Side-chain changes in a nanobody modelled against an Agromyces DUF6461 protein

The target is a DUF6461 domain-containing protein from Agromyces, possibly a single domain of it: MSGPRVNVHALLEAFGPEAGALPDCYAEGSAASDWPLLVDAFRQTGWVVRWNSDGSPVLAETAASRLADGDSIRVHPTSSVQVNFFDWGEVAFDFDLRELTDQSAADAVCDVITLVGTALGRDVRAFGEGDTNNAALCFSVTDQRIGLRPSTAG

The starting binder is a nanobody, numbered sequentially along its chain: QVQLVESGGGLVQAGGSLRLSCAASGITGRILKMGWYRQAPGKERELVAGISSRSGFTYYADSVKGRFTISRDNAKNTVYLQMNSLKPEDTAVYYCAAFIDDGTQRLYWGQGTQVTVSS

This is the structural model for those sequences.
Amino acid sequence: MSGPRVNVHALLEAFGPEAGALPDCYAEGSAASDWPLLVDAFRQTGWVVRWNSDGSPVLAETAASRLADGDSIRVHPTSSVQVNFFDWGEVAFDFDLRELTDQSAADAVCDVITLVGTALGRDVRAFGEGDTNNAALCFSVTDQRIGLRPSTAG
Amino acid sequence: QVQLVESGGGLVQAGGSLRLSCAASGITGRILKMGWYRQAPGKERELVAGISSRSGFTYYADSVKGRFTISRDNAKNTVYLQMNSLKPEDTAVYYCAAFIDDGTQRLYWGQGTQVTVSS
């Protein structure tokens, strides 16, 4: 992705030390019908994409039904970073802040968020523990950009 | 072994209220999200409400927005569903569900509690 990079230190600071390890991310307004589109987008990346339950390859045409049955999709944009996708009424996913040990890891997570947003044409918001009205990291479909939002309204 | 135990179901007249509770036990990993699904006879199971155990972010199906409220007590691994202004269309078995990461991220189900709304 050719957009501005999010500095790894600023990203970690925005979620804060009390945010827990796994920020919650959502593609706003998405639905089960979006899973085939997203899975097809994953295939174009060359990322490793597997079912969590048995490690099998994810097929676009069966993804929505298998997610509805409670499975989840593990995506590795790099070997050191995993992002896990769930059907939670919307396309939902999380990543592990503890894996963001360098700029390359932060870039990988931001690439996943950007891909979700561009593939689905929807804003993607990532929340840490705390105020659910202030996402710390967002992809804006209007701006076609990922960026940090201030978390300190308090 | 992970167990999800629901309580609070029953028979209620239309317009009434019920409060469901679900306690998770036997957890060997981390609870990521908890929520409630429902299934009426002859229909597919649907997610009704969910809440992140970490961020507190909530989801509601359109059919229940403004009437149902999900809340959590992370110290007790418990989720609640306050159901107000109940309609006969809300009649279903309500299942507690939890996404848990114990080496594999999976959704676990309770045994269900019947909610019946009479007209």

All structures and binding effects described here, however plausible, are predictions and not measurements.

The first candidate carries p.Lys33Pro and p.Phe57Arg. In CDR1, Lys33 forms a salt bridge with target Asp24 and lies against target Tyr26 and Trp88; in CDR2, Phe57 rests on target Tyr26 and Phe127. The variant's predicted engagement with the target intensifies greatly, and it becomes the working design. Pro33 gives up the salt bridge and settles on target Phe86 and Trp88, while framework Tyr37 also reaches Trp88. Arg57 keeps both aromatic contacts and adds salt bridges to target Glu28 and Glu90. Arginine probably suits this spot because it can lie along rings while offering its charge to nearby acids, although the two mutations share the credit.

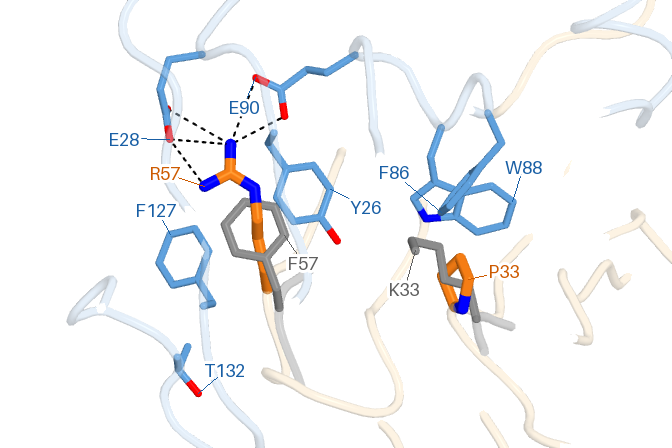
Close-up of p.Lys33Pro and p.Phe57Arg, old side chains gray and new ones orange, with target Tyr26, Glu28, Phe86, Trp88, Glu90 and Phe127 in blue. Dashes in these pictures mark polar contacts in a single prediction; the text follows the consensus of the predictions, so the two can differ.

The next candidate combines p.Ser55Tyr and p.Arg57Leu in CDR2. Ser55 hydrogen-bonds to target Asp24 and Thr132, and Arg57 holds its two glutamates. With these in place, the target is predicted to be engaged far worse than by the working design. No reliable binding arrangement emerges. Leucine cannot form salt bridges, and tyrosine may be too bulky for serine's place.

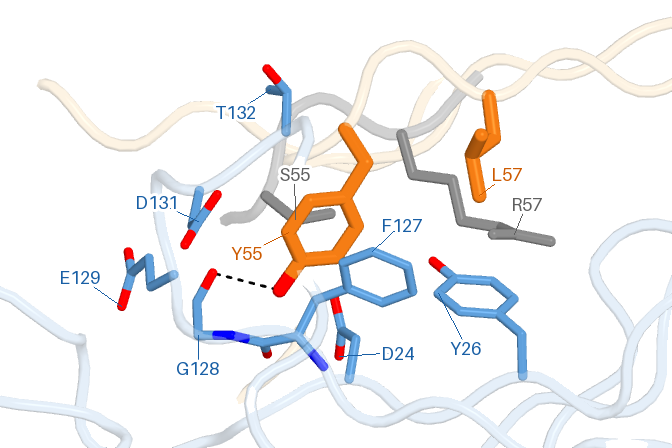
Close-up of p.Ser55Tyr and p.Arg57Leu with target Asp24, Tyr26, Phe127 and Thr132.

Mutations p.Leu32Asn and p.Gln105Leu alter CDR1 and CDR3. Leu32 only grazes target Leu22 and Asp94, while Gln105 touches target Asn84 and hydrogen-bonds to target Asp94 and, through its backbone, Ser72. According to the structural model, the pair increases binding, and both mutations join the working design. Asn32 hydrogen-bonds to target Asp24. Leu105 keeps the backbone bond and lies against target Ser72 and Phe86, and binder Arg30 now reaches target Leu22. Either swap could explain the gain, since one puts an amide beside an acid and the other a hydrocarbon beside a ring.

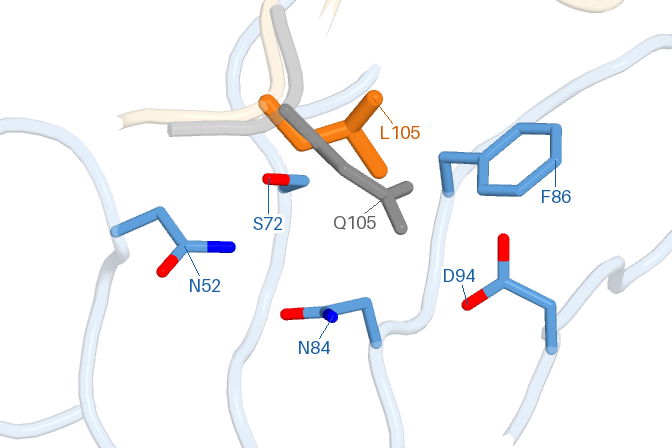
Close-up of p.Gln105Leu with target Ser72, Asn84, Phe86 and Asp94.

Another candidate pairs p.Arg30His with p.Gly50Leu. Arg30 in CDR1 touches target Leu22 but sits near the like charge of target Arg98; Gly50 in CDR2 scarcely meets target Trp88. Engagement likely fades, and the pair is dropped. His30 finds no stable partner. Leu50 reaches Trp88, but binder Tyr37 and Leu47 lose that ring and Pro33 loses target Phe86, suggesting that the added bulk displaces existing contacts.

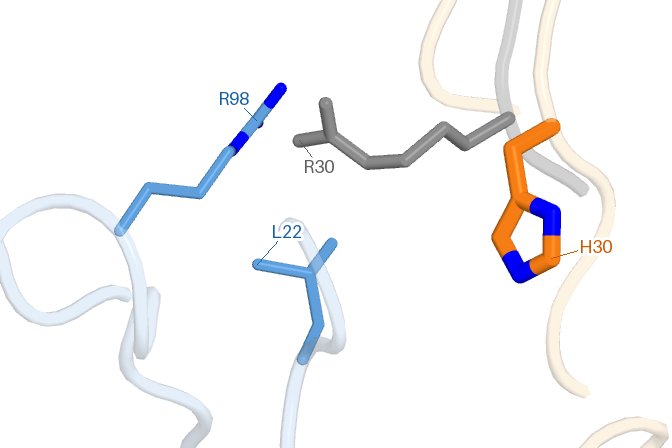
Close-up of p.Arg30His with target Leu22 and Arg98.

In CDR3, p.Phe99Tyr changes a ring resting on target Phe86 and Trp88, and p.Thr104Val changes a residue touching target Asn52. With both in place, the target is expected to be engaged about as well as before, and the working design stands. Tyr99 keeps both aromatic partners, touches target Gly70 and hydrogen-bonds to the backbone of target Asp71. Val104 still meets Asn52. Preserved shapes probably explain the tolerance, and the extra hydrogen bond brings no evident net gain.

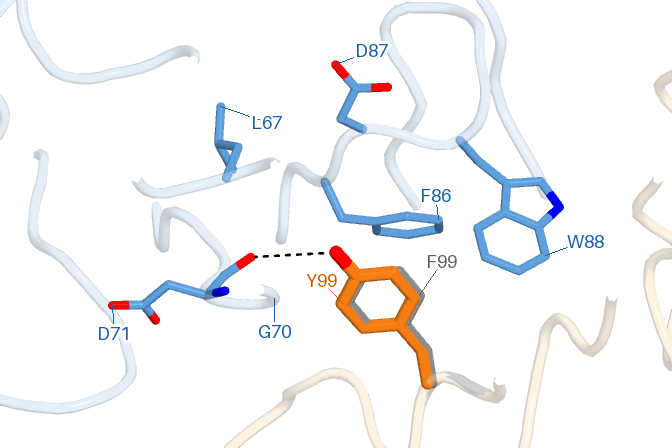
Close-up of p.Phe99Tyr with target Gly70, Asp71, Phe86 and Trp88.

Next come p.Ser55Phe and p.Leu105Val. Ser55 hydrogen-bonds to target Asp24 and touches target Phe127, while Leu105 lies on target Ser72 and Phe86. The model indicates a large decrease in binding and cannot place the nanobody with confidence. Phenylalanine has no hydroxyl to offer Asp24, and the shorter valine may fall short of Phe86.

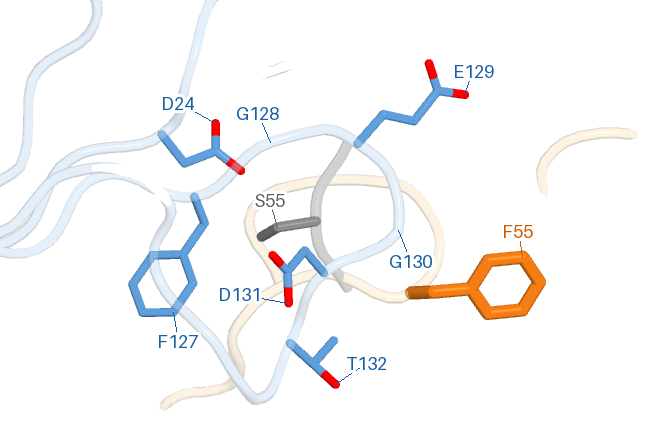
Close-up of p.Ser55Phe, overlaid on the working design's pose, with target Asp24, Phe127 and Glu129.

A further candidate joins p.Arg30His to p.Ala97Leu. Arg30 leans on target Leu22, and Ala97 in CDR3 just brushes target Trp88. Predicted engagement fades sharply. His30 again lacks a steady contact. Leu97 meets Trp88, but binder Tyr37 loses it, and Arg57 parts from target Glu28. Crowding around the tryptophan is a plausible cause, though histidine may contribute.

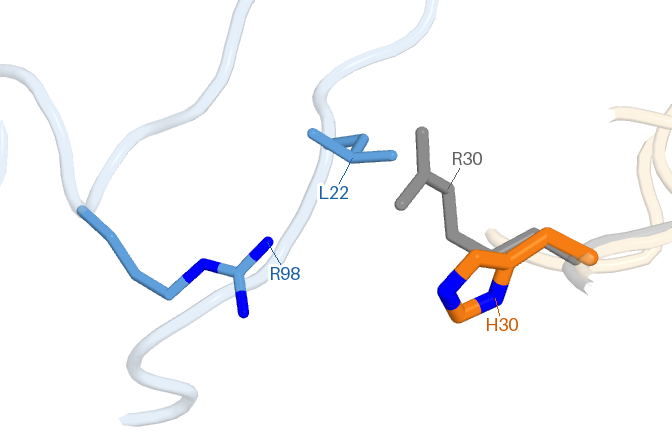
Close-up of p.Arg30His beside target Leu22 and Arg98.

Mutations p.Ser52Thr and p.Arg54Phe both fall in CDR2. Ser52 hydrogen-bonds to target Asp24. Arg54 forms salt bridges with target Asp24 and Asp94, lies on target Leu22 and hydrogen-bonds to the backbones of Leu22 and Gly130. With this pair, modelled engagement is far worse than the working design's. Thr52 keeps its hydrogen bond, and Phe54 spreads over target Ala21, Leu22, Pro23, Gly128 and Glu129. However, both salt bridges vanish, and binder Asn32 switches from Asp24 to Asp94. Broader packing apparently cannot replace charge pairing here.

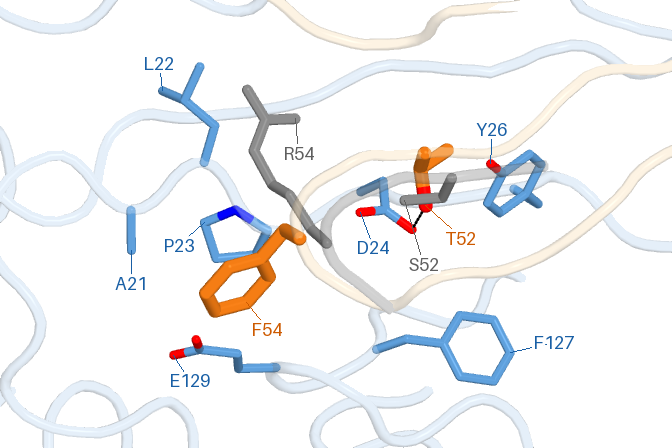
Close-up of p.Ser52Thr and p.Arg54Phe with target Ala21, Leu22, Pro23, Asp24 and Glu129.

The following candidate has p.Pro33Ile and p.Phe99Arg, replacing two residues that each rest on target Phe86 and Trp88. According to the model, binding decreases greatly. Ile33 keeps both rings, whereas Arg99 keeps Phe86 and gains a salt bridge to target Asp94. Both Arg99 and binder Tyr37 are out of contact with Trp88, and Ser55 loses a hydrogen bond to target Asp24. The new charge pair seems poor compensation for disturbed aromatic packing.

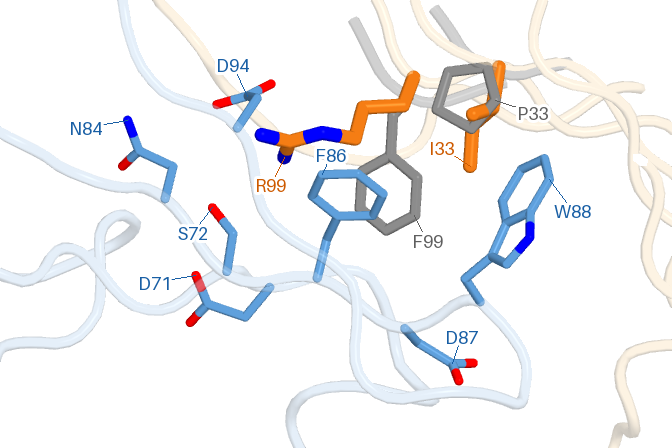
Close-up of p.Pro33Ile and p.Phe99Arg with target Phe86, Trp88 and Asp94.

With p.Pro33Arg and p.Arg57His, the residues changed are the proline on target Phe86 and Trp88 and the arginine bridging target Glu28 and Glu90. This variant's engagement likely weakens. Arg33 keeps the rings and adds a salt bridge to target Asp24 and a hydrogen bond to target Tyr26, though binder Asn32 loses Asp24. His57 still touches target Tyr26 and Phe127 but neither glutamate, a loss that may outweigh the additions.

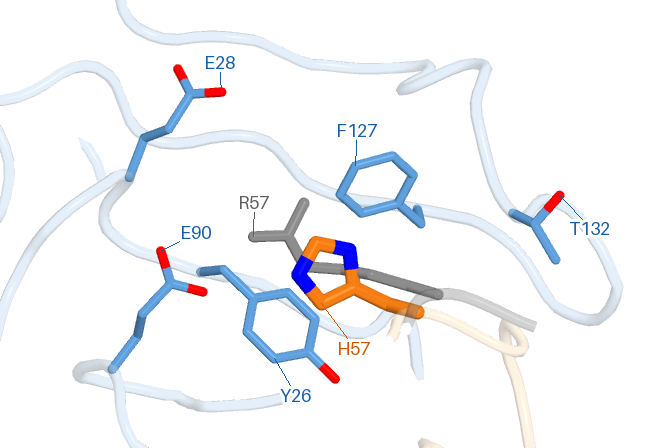
Close-up of p.Arg57His with target Tyr26, Glu28, Glu90 and Phe127.

Another pairing is p.Arg57Asn with p.Thr104Asp. Arg57 spans the target's Tyr26, Phe127 and two glutamates, and Thr104 touches target Asn52. With these substitutions, the target is predicted to be engaged much less well. Asn57 retains only Phe127, and Asp104 exchanges Asn52 for a salt bridge with target Arg74. The short, neutral asparagine is the likelier culprit, but its effect is not isolated.

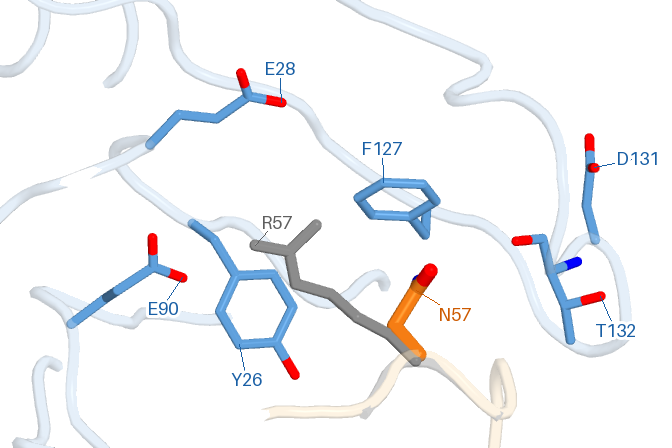
Close-up of p.Arg57Asn with target Tyr26, Glu28, Glu90 and Phe127.

Mutations p.Arg54Lys and p.Ser55Tyr alter neighbours that both bond to target Asp24, with Arg54 also holding target Leu22, Asp94 and Gly130. The model predicts a steep decrease in binding. Lys54 touches only target Glu129, and Tyr55 lies on target Phe127 and Gly128, so neither holds Asp24. Positive charge alone seems insufficient: lysine may miss arginine's fan of hydrogen-bond donors, or the tyrosine may push the loop aside.

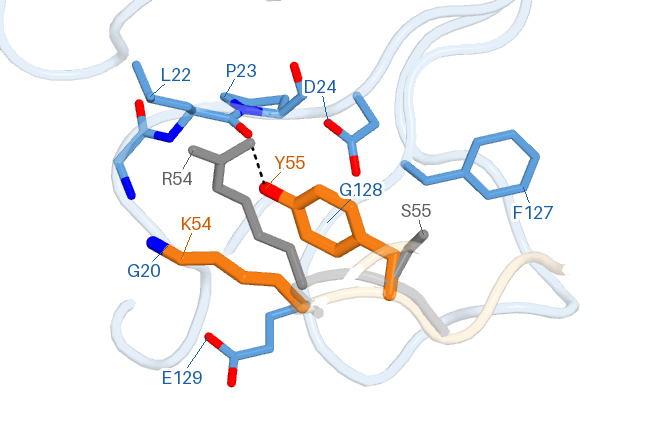
Close-up of p.Arg54Lys and p.Ser55Tyr with target Leu22, Asp24, Phe127, Gly128 and Glu129.

The next candidate carries p.Arg57Met and p.Leu107Lys. Arg57 pairs with target Glu28 and Glu90, while Leu107 in CDR3 touches target Gly70 and shares a backbone hydrogen bond with it. Engagement is expected to fade. Lys107 preserves both contacts, and Met57 stays on target Tyr26 and Phe127. The glutamate bridges disappear, as does binder Arg54's bridge to target Asp94, suggesting that position 57 needs charge as well as length.

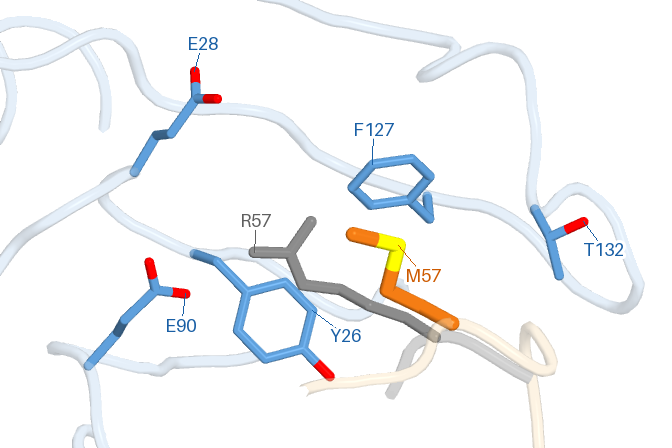
Close-up of p.Arg57Met with target Tyr26, Glu28, Glu90 and Phe127.

In p.Gly50Phe and p.Arg57Trp, aromatic residues replace the glycine bordering target Trp88 and the arginine between the target's rings and glutamates. With both present, computed engagement falls below the working design's. Trp57 touches target Tyr26 and Glu90 without salt bridges. Phe50 reaches Trp88, but binder Tyr37 loses it and Pro33 loses target Phe86. Leucine at position 50 came with those same losses, which strengthens the case for crowding.

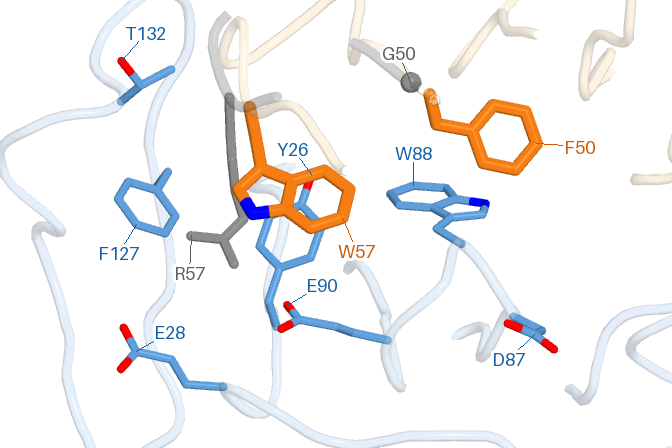
Close-up of p.Gly50Phe and p.Arg57Trp with target Tyr26, Glu28, Trp88, Glu90 and Phe127.

Mutations p.Ser52Asp and p.Phe99Ser replace a hydroxyl bonded to target Asp24 and a ring lying on target Phe86 and Trp88. According to the model, binding drops greatly, and no dependable pose is found. Aspartate would probably repel Asp24, while serine offers the two rings little surface.

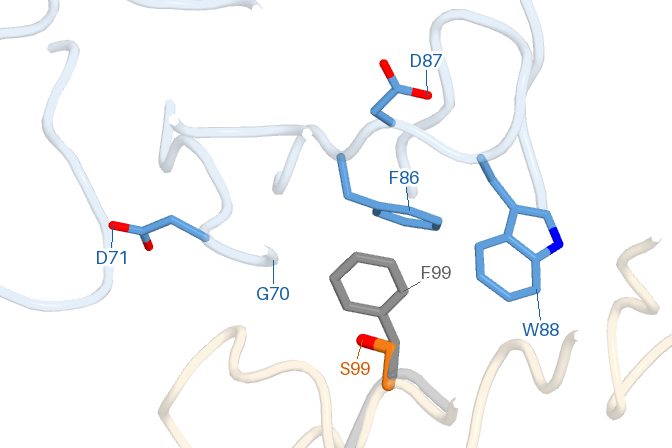
Close-up of p.Phe99Ser, overlaid on the working design's pose, with target Phe86 and Trp88.

Another candidate combines p.Ser52Gly, at the serine bonded to target Asp24, with p.Ala97Arg, at the alanine skirting target Trp88. Its predicted engagement weakens severely. The nanobody shifts, leaving Gly52 only marginal contacts, while Arg97 hydrogen-bonds to the backbone of target Gly70. Binder Asn32 loses Asp24 and Tyr37 loses Trp88. The missing hydroxyl and the added bulk may both unseat it.

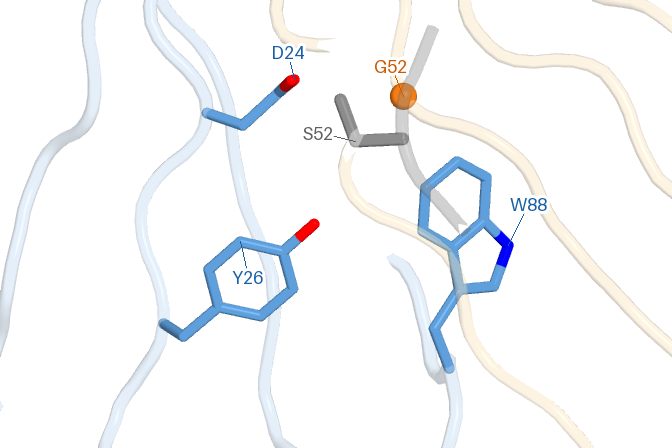
Close-up of p.Ser52Gly with target Asp24, Tyr26 and Trp88.

Mutations p.Gly35Arg and p.Leu105Glu change a CDR1 glycine at the edge of target Trp88 and the leucine on target Ser72 and Phe86. With them in place, the target is predicted to be engaged far worse, with no trustworthy pose. Arginine may not fit beside the tryptophan, and glutamate would bring negative charge to a ring near target Asp94.

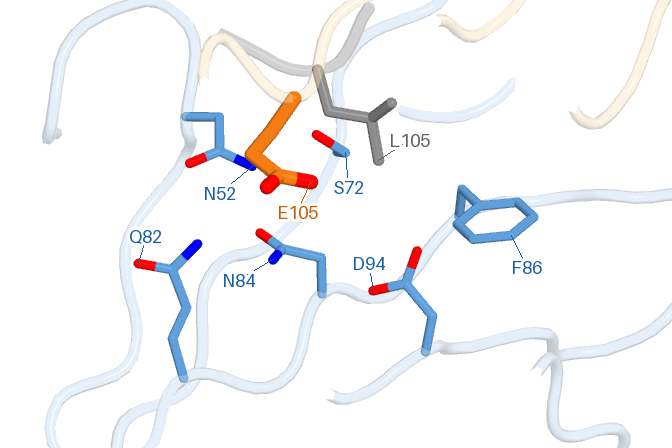
Close-up of p.Leu105Glu with target Ser72, Asn84, Phe86 and Asp94.

The best design overall comes from the third candidate and carries p.Leu32Asn, p.Lys33Pro, p.Phe57Arg and p.Gln105Leu. Its interface is modelled with confidence, and it is predicted to bind far better than the starting nanobody.

Its sequence is: QVQLVESGGGLVQAGGSLRLSCAASGITGRINPMGWYRQAPGKERELVAGISSRSGRTYYADSVKGRFTISRDNAKNTVYLQMNSLKPEDTAVYYCAAFIDDGTLRLYWGQGTQVTVSS

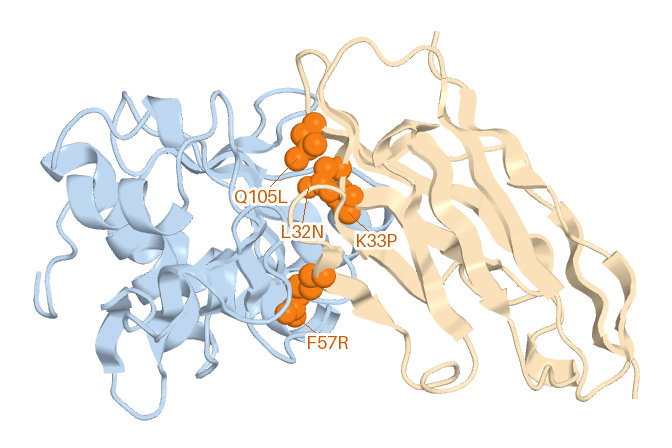
The whole final complex, with the target pale blue, the binder pale orange and side chains that differ from the start as orange spheres.

The predictions favor a binder that answers this target's acids with hydrogen-bond donors and its rings with compact packing, although paired mutations make each positional preference an inference. Target Asp24 is best served by binder Asn32, small hydroxyl-bearing serines at 52 and 55, and Arg54, which also reaches target Asp94. Binder position 57 favors arginine, which lies on target Tyr26 and Phe127 while pairing with Glu28 and Glu90.

Target Phe86 and Trp88 are covered between them by binder Pro33, Tyr37, Leu47, Leu105 and an aromatic residue at 99, either phenylalanine or tyrosine. Binder positions 105 and 107 add backbone bonds to target Ser72 and Gly70, and position 104 tolerates threonine or valine. The predictions argue against enlarging binder positions 35, 50 and 97 beside Trp88, placing rings at 55, introducing acids at 52 or 105, and giving up the arginines at 30, 54 or 57.